# Fitting a helical minibinder to a streptococcal DUF4238 protein

The surface covered by this binder is a largely hydrophobic patch of β-strands, bordered by loops and a short helix. It belongs to a DUF4238 domain-containing protein from Streptococcus.

Target sequence: MEKLSKVLVDKIWLIYFNNSSVPFITSDSPVVMYNFIRNSVSYADNGVGRDDTFIYYPLSSKILIKIVPRNFWGGNMKNLNNTLGFLSKADTSFINLVNDVQVRHAEKQVFVHPDFRDYLKTISST

The starting point was a 66-residue minibinder with two main helices, which could not be placed on the target with confidence.

Starting sequence: MEEFGFDMSLEEMLEFLEEALKEIEEEYSKNKKKKNPEMNELYEVIYEQILAIYEKVAAKLAEEEQ

Predicted complex (target, then binder):
């Protein structure tokens, strides 16, 4: 069986820094495979080796790790020989997408930094 | 997702990466108590990759100071 570590290090890792007033949230199942073609968090639609699967791992309200298939970046990027990520400023629509993915994948609970406790009211009312 | 030139200094990047390493260690400790081998391996891989990125940024900062 191919080790998970071997598959993951061959991907492109992106680290996003969030300077906005909208936090990344986490959950009791924070590492989420997300099929961006089907808009699905279902294991049946996802796989670490699939070209249509992103991995999202929010580390804090300010930091997200996004792991993408090497083919996603196109010709210029797919020849990179390392997993060094690109640091990019997150925007609000992206943060809301990631948070929705966290809510949909959570088993029982989502978590929010105490400074952003009011944010939970916005996601629970929808 | 648009890529800008980085809006933060290399020093700021190291600070964020150091914070990320601390958060990963904390989450790993929680999951170690749950005794989930697959998740433990995942957190170890994530830690090693973030540390590798940290080291590359630190090396690049050292080059710029020369």
């Amino acid at each position: 069986m191919e080790k998970l570590s071997k598959v993951l290090v061959d991907k492109i890792w992106l680290i996003y820094f969030n300077n906005s007033s909208v936090p990344f949230i986490t959950s009791d199942s924070p590492v989420v495979m997300y099929n961006f073609i089907r808009n699905s968090v279902s294991y049946a639609d996802n796989g670490v080796g699939r070209d249509d699967t992103f991995i999202y791992y929010p580390l804090s309200s300010k930091i997200l790790i996004k792991i993408v298939p090497r083919n996603f970046w196109g010709g210029n990027m797919k020849n990179l020989n390392n997993t060094l990520g690109f640091l990019s400023k997150a925007d609000t629509s992206f943060i809301n997408l990631v948070n929705d993915v966290q809510v949909r994948h959570a088993e029982k609970q989502v978590f929010v930094h105490p400074d952003f406790r009011d944010y939970l009211k916005t996601i629970s009312s929808t | 997702m648009e890529e800008f030139g980085f809006d933060m200094s290399l020093e700021e990047m190291l600070e964020f990466l150091e914070e990320a390493l601390k958060e990963i260690e904390e989450e790993y400790s929680k999951n170690k108590k749950k005794k989930n081998p697959e998740m433990n391996e995942l957190y170890e891989v994530i830690y090693e990759q973030i540390l590798a990125i940290y080291e590359k940024v630190a090396a690049k900062l050292a080059e710029e100071e020369q």

Binding was never measured, and every structure and effect described here is a computational prediction. Each mutant was built on the best design so far, the current lead, and compared with it.

## E41→W

E41→W, in the binder's second helix, left the ranking about the same. Trading a charged side chain for a large aromatic one still gave no reliable binding position, so the starting design remained the current lead.

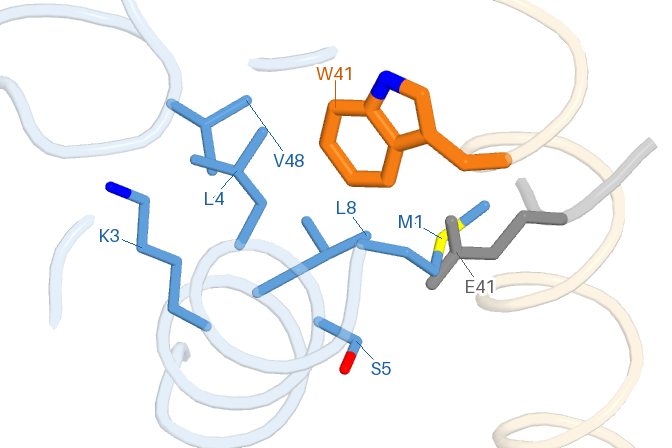
E41→W, with the old side chain in gray, the new one in orange, and target residues including L4, S5 and L8 in blue. Here and below, any dashes link polar atoms that lie close in one sampled model; a bond that most other predictions lack is treated as absent in the text.

## E27→D

E27→D, in the first helix, ranked better and became the current lead. The binder now had a defined position, with D27 resting against target Y57 and hydrogen bonding to it. Aspartate keeps glutamate's charge but is one carbon shorter, which may have suited the distance to the tyrosine.

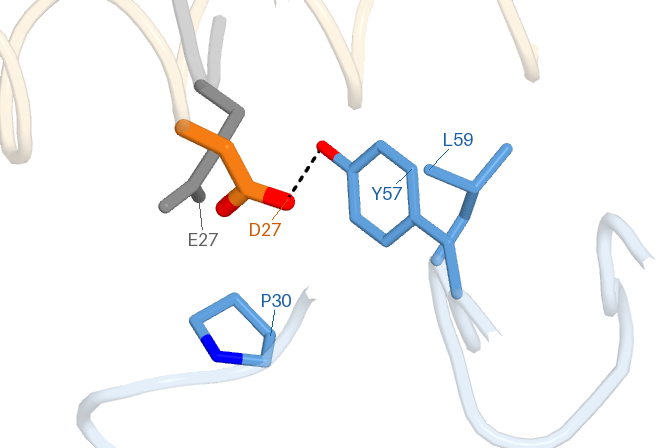
E27→D with target P30, Y57 and L59.

## F4→Y, I24→V and I50→V

Together, F4→Y, I24→V and I50→V made little difference to predicted affinity and were not kept. Binder loop position 4 lost its faint contacts. The smaller valines reached less of the target's strands: position 24 kept L59 but lost Y57, and position 50 kept I15 but lost W13 and I65. The binder also shifted, bringing its L17 against target F17 and its A20 against target I63, perhaps in compensation.

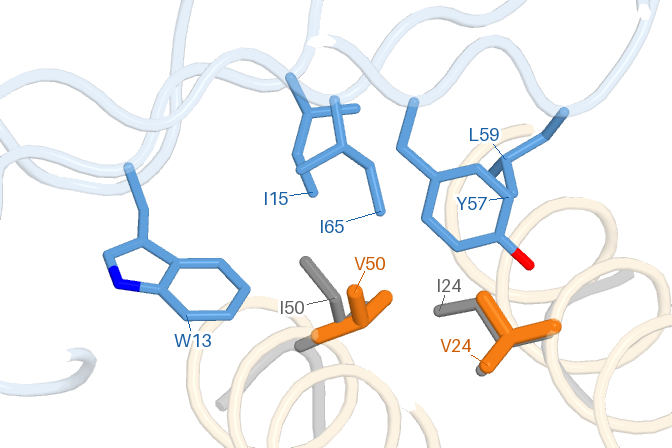
I24→V and I50→V with target W13, I15, Y57, L59 and I65.

## M1→Q

M1→Q, at the binder's N-terminus, was expected to be neutral and was set aside. Methionine had touched target N82, whereas glutamine found no lasting partner. Binder A20 gained a contact with target I63.

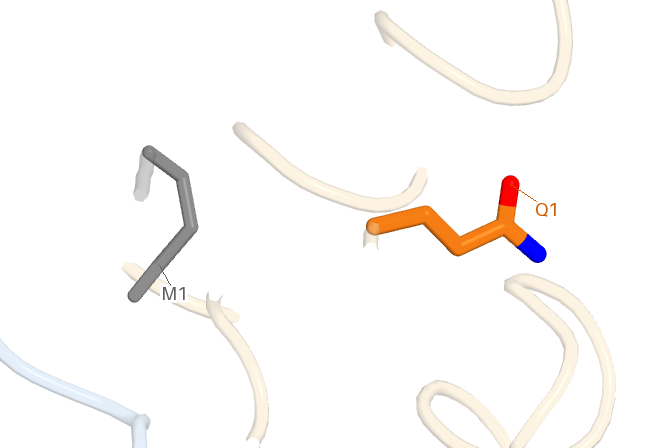
M1→Q, with the old binder laid onto the new pose and no target residue close enough to draw.

## A20→L

A20→L, in the first helix, was predicted to diminish binding sharply. Alanine had only grazed target L59 and I63, and with leucine the binder could no longer be placed reliably. The branched side chain may have been an awkward fit so close to the strands.

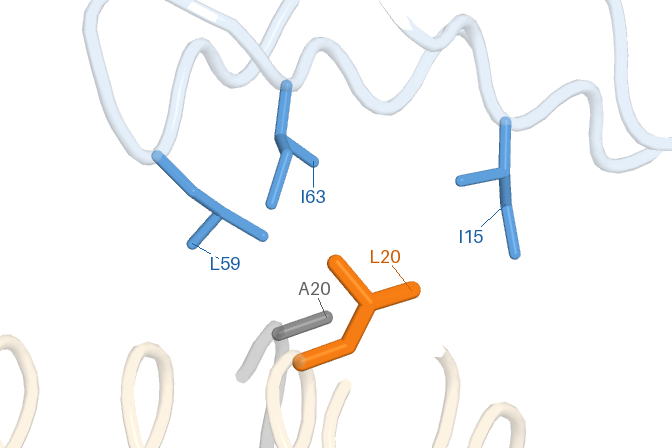
A20→L with target I15, L59 and I63.

## D27→P, L42→H and I50→V

The mutant combining D27→P, L42→H and I50→V ranked far worse, with no dependable binding position. Binder D27 had hydrogen bonded to target Y57, L42 had covered target L8 and V31, and I50 had met target W13, I15 and I65. Proline can disrupt a helix and histidine is more polar than leucine, but the blame could not be assigned to one mutation.

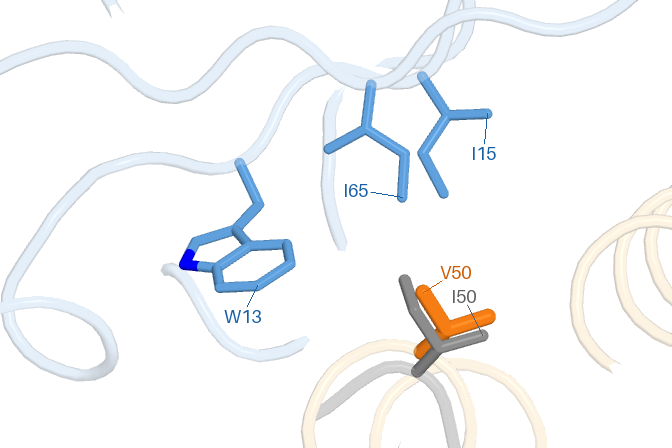
I50→V with target W13, I15 and I65.

## I50→E

With I50→E alone, predicted affinity fell steeply. Isoleucine had reached from the second helix to target W13, I15 and I65, while the mutant had no convincing placement. Burying a negative charge among these hydrophobic side chains was probably too costly.

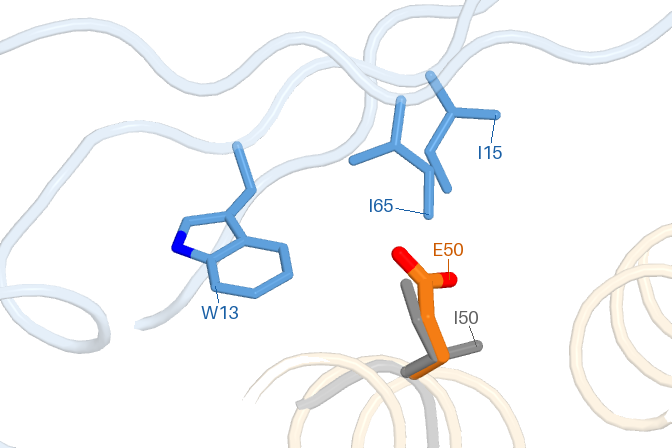
I50→E with target W13, I15 and I65.

## F16→L

F16→L, in the first helix, was expected to help and was carried forward. Both side chains lay against target F17, so the contacts alone did not explain the gain.

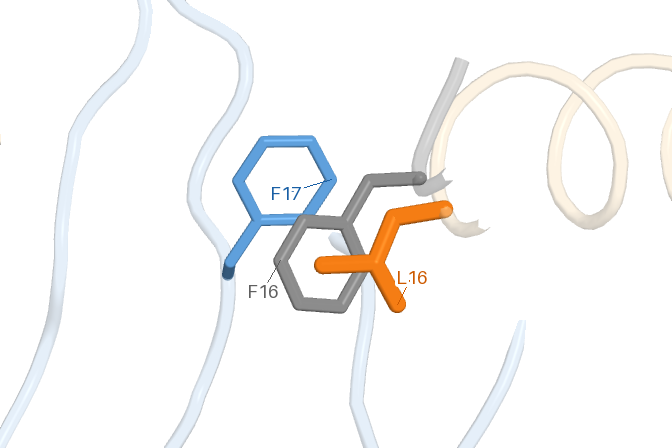
F16→L with target F17.

## E23→F, K34→A and L42→K

E23→F, K34→A and L42→K together were expected to hurt badly, and the binder's position became uncertain. In the current lead, E23 touched target L59, K34 hydrogen bonded to the backbone of target D28, and L42 met target L8 and V31. A charge facing that hydrophobic pair is a plausible cause, though it was not tested alone.

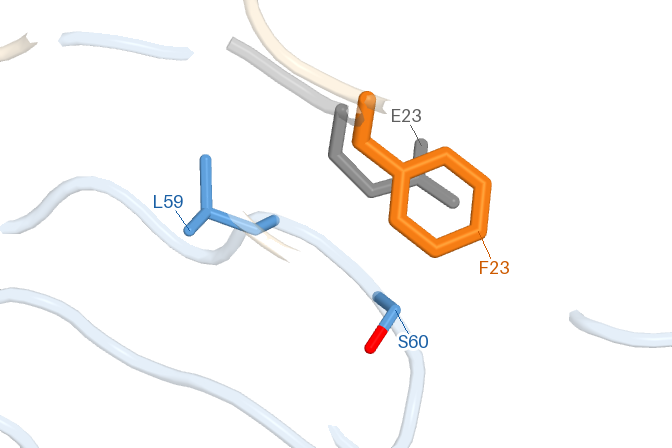
E23→F, laid onto the earlier design's pose, with target L59 and S60.

## Q49→Y

Predicted affinity rose with Q49→Y, and this second-helix mutant became the current lead. Glutamine had contacted only target W13, while tyrosine also reached I15 and N82, suggesting that a broad ring covered this area better.

The binder shifted too. Its M13 gained target F17 and F86, and its L16 gained target K62, while E19 and D27 lost their packing against target I63 and Y57, respectively.

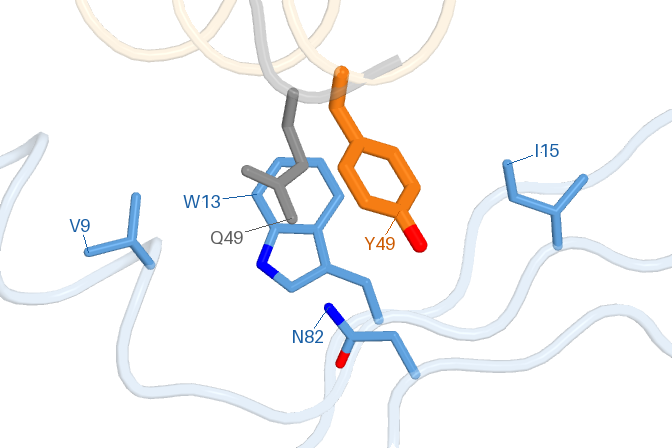
Q49→Y with target V9, W13, I15 and N82.

## E19→R

E19→R, a charge reversal in the first helix, ranked far worse. Glutamate had only brushed target S60, and arginine held no stable contact. The binder moved, separating its M13 and L17 from target F17 and its L16 from target K62. Repulsion between arginine and that lysine may have contributed.

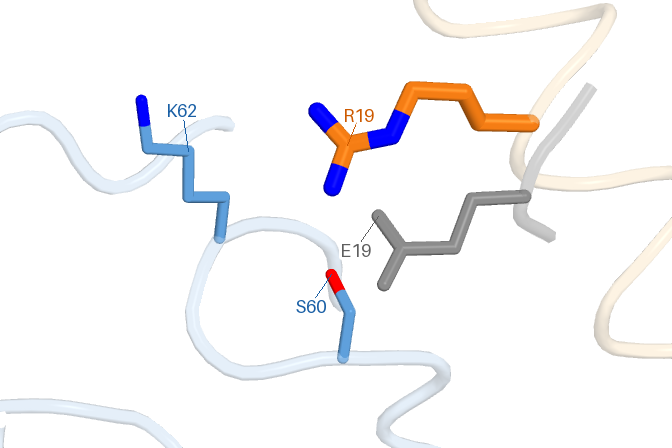
E19→R with target S60 and K62.

## A20→M

A20→M ranked level with the current lead and was not adopted. Alanine had by now settled against target L59, and methionine added I15, I63 and I65. The binder shifted and made other new contacts, but its M8 and M13 lost target F17, and M13 also lost target F86. Flexible methionine may have fitted where leucine had not in an earlier lead, with gains and losses cancelling.

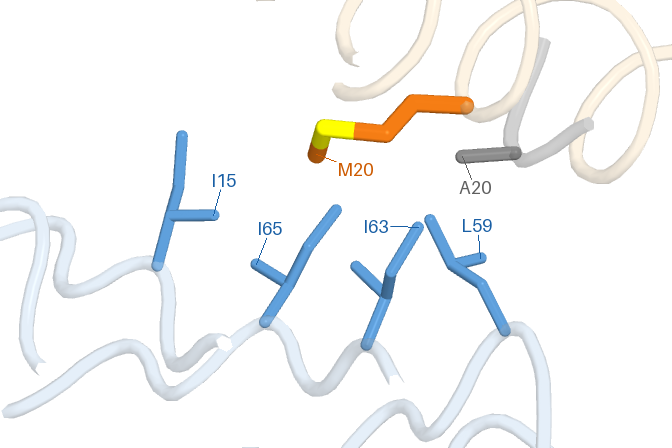
A20→M with target I15, L59, I63 and I65.

## G5→S, K33→D and E38→L

G5→S, K33→D and E38→L were jointly predicted to diminish binding. Before and after, binder positions 5 (loop) and 33 (first helix) had no consistent target partner, and position 38 (second helix) only skimmed target L4. The contacts offered no explanation.

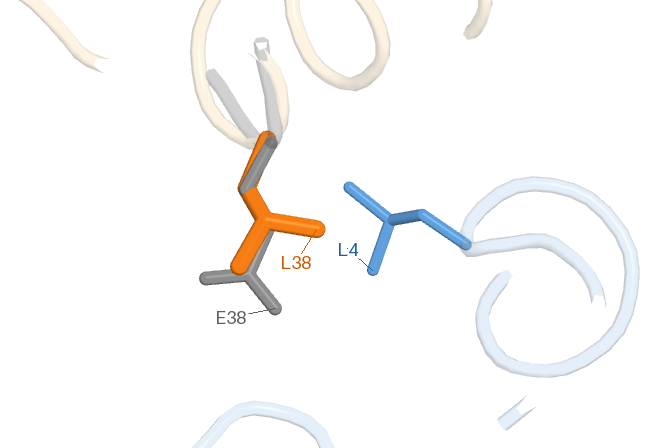
E38→L with target L4.

## L16→P

Predicted affinity fell with L16→P. Leucine had contacted target F17, K62 and I63, and proline retained only I63. Its short reach and its tendency to distort helices probably both mattered.

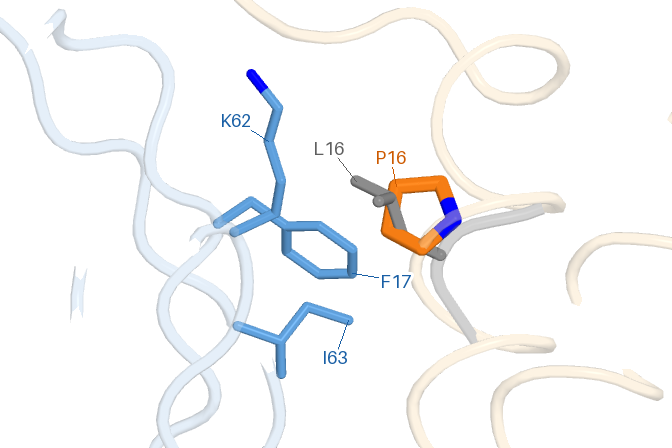
L16→P with target F17, K62 and I63.

## A20→G, E23→R and K34→R

A20→G, E23→R and K34→R, all in the first helix, were together predicted to boost binding and were kept. Glycine loosened the contact with target L59. Binder R23 still touched L59, as glutamate had, but also lay against target T26 and P30 and hydrogen bonded to T26 and the backbone of S27.

Binder K34 had been only marginally in touch with target D28 and E107, whereas R34 formed a salt bridge with E107. Binder Y49 also gained a hydrogen bond to target N82. Arginine's length and multiple hydrogen bond donors likely suited the target's loops, although no mutation was tested separately.

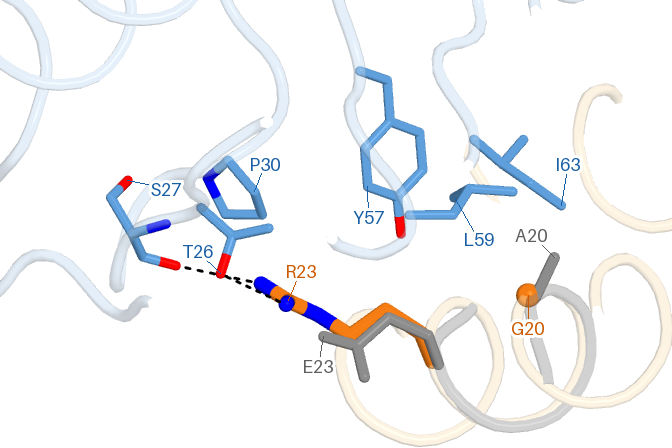
E23→R and A20→G with target residues including T26, S27, P30 and L59.

## G5→P

G5→P, in the binder's opening loop, ranked worse. Glycine had no regular partner, while proline met target F17 and L87, and binder F4, I50 and I53 gained contacts too. However, binder M8 and M13 lost target F86, and binder E41 lost its packing against target S5. A stiffer loop may have exchanged useful contacts for poorer ones.

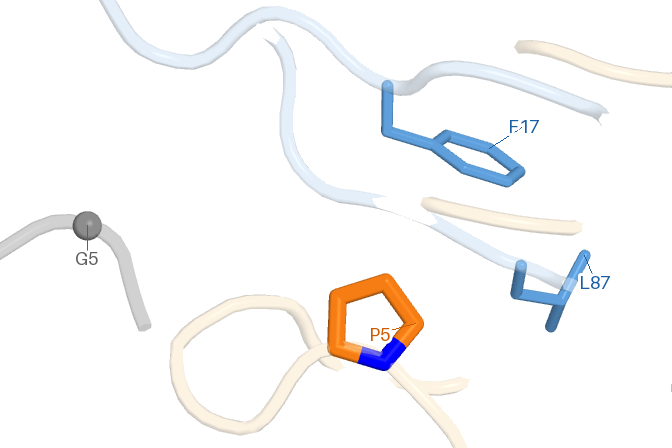
G5→P with target F17 and L87, the old binder laid onto the new pose.

## The final design

The best design carried F16→L, A20→G, E23→R, E27→D, K34→R and Q49→Y. It ranked far better than the start and had a confidently predicted interface.

Final sequence: MEEFGFDMSLEEMLELLEEGLKRIEEDYSKNKKRKNPEMNELYEVIYEYILAIYEKVAAKLAEEEQ

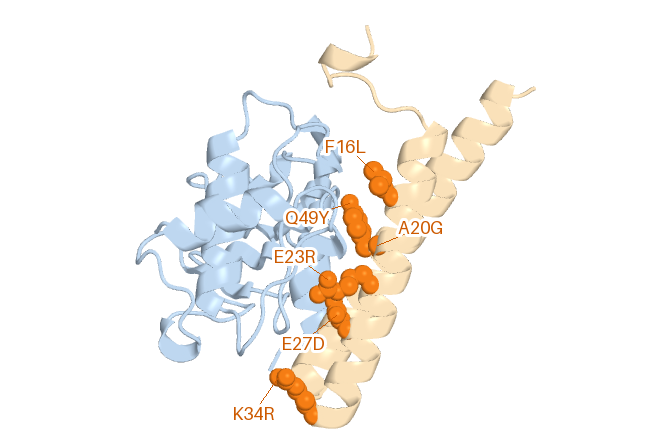
The final complex, with the target in pale blue, the binder in pale orange and side chains that differ from the start as orange spheres.

## What this target wants from a binder

The predictions favored a hydrophobic face across the target's strands. On the binder's second helix, I46, Y49 and I50 together covered target W13, I15, Y57 and I65, with tyrosine preferred to glutamine at 49. Binder M39, L42, Y43 and V45 extended this face to target L8 and V31. Binder M8, M13, L16 and L17 gathered around target F17, with leucine preferred to phenylalanine at 16, while binder I24 met target Y57 and L59.

Around that face, they favored polar side chains of suitable length. The clearest case was aspartate at binder position 27, hydrogen bonded to target Y57. Arginines at 23 and 34, reaching target T26, S27 and E107, were favored as a set with glycine at 20. Binder E41 added hydrogen bonds to target S5.

The predictions argued against a negative charge at binder position 50, arginine at 19, leucine at 20 and proline at 5 or 16. Polar or charged residues at 42 and proline at 27 also looked risky, though they appeared only in combinations. Extra contacts were not enough in themselves: the mutants that gained them while loosening the binder's hold on target F86 ranked no better.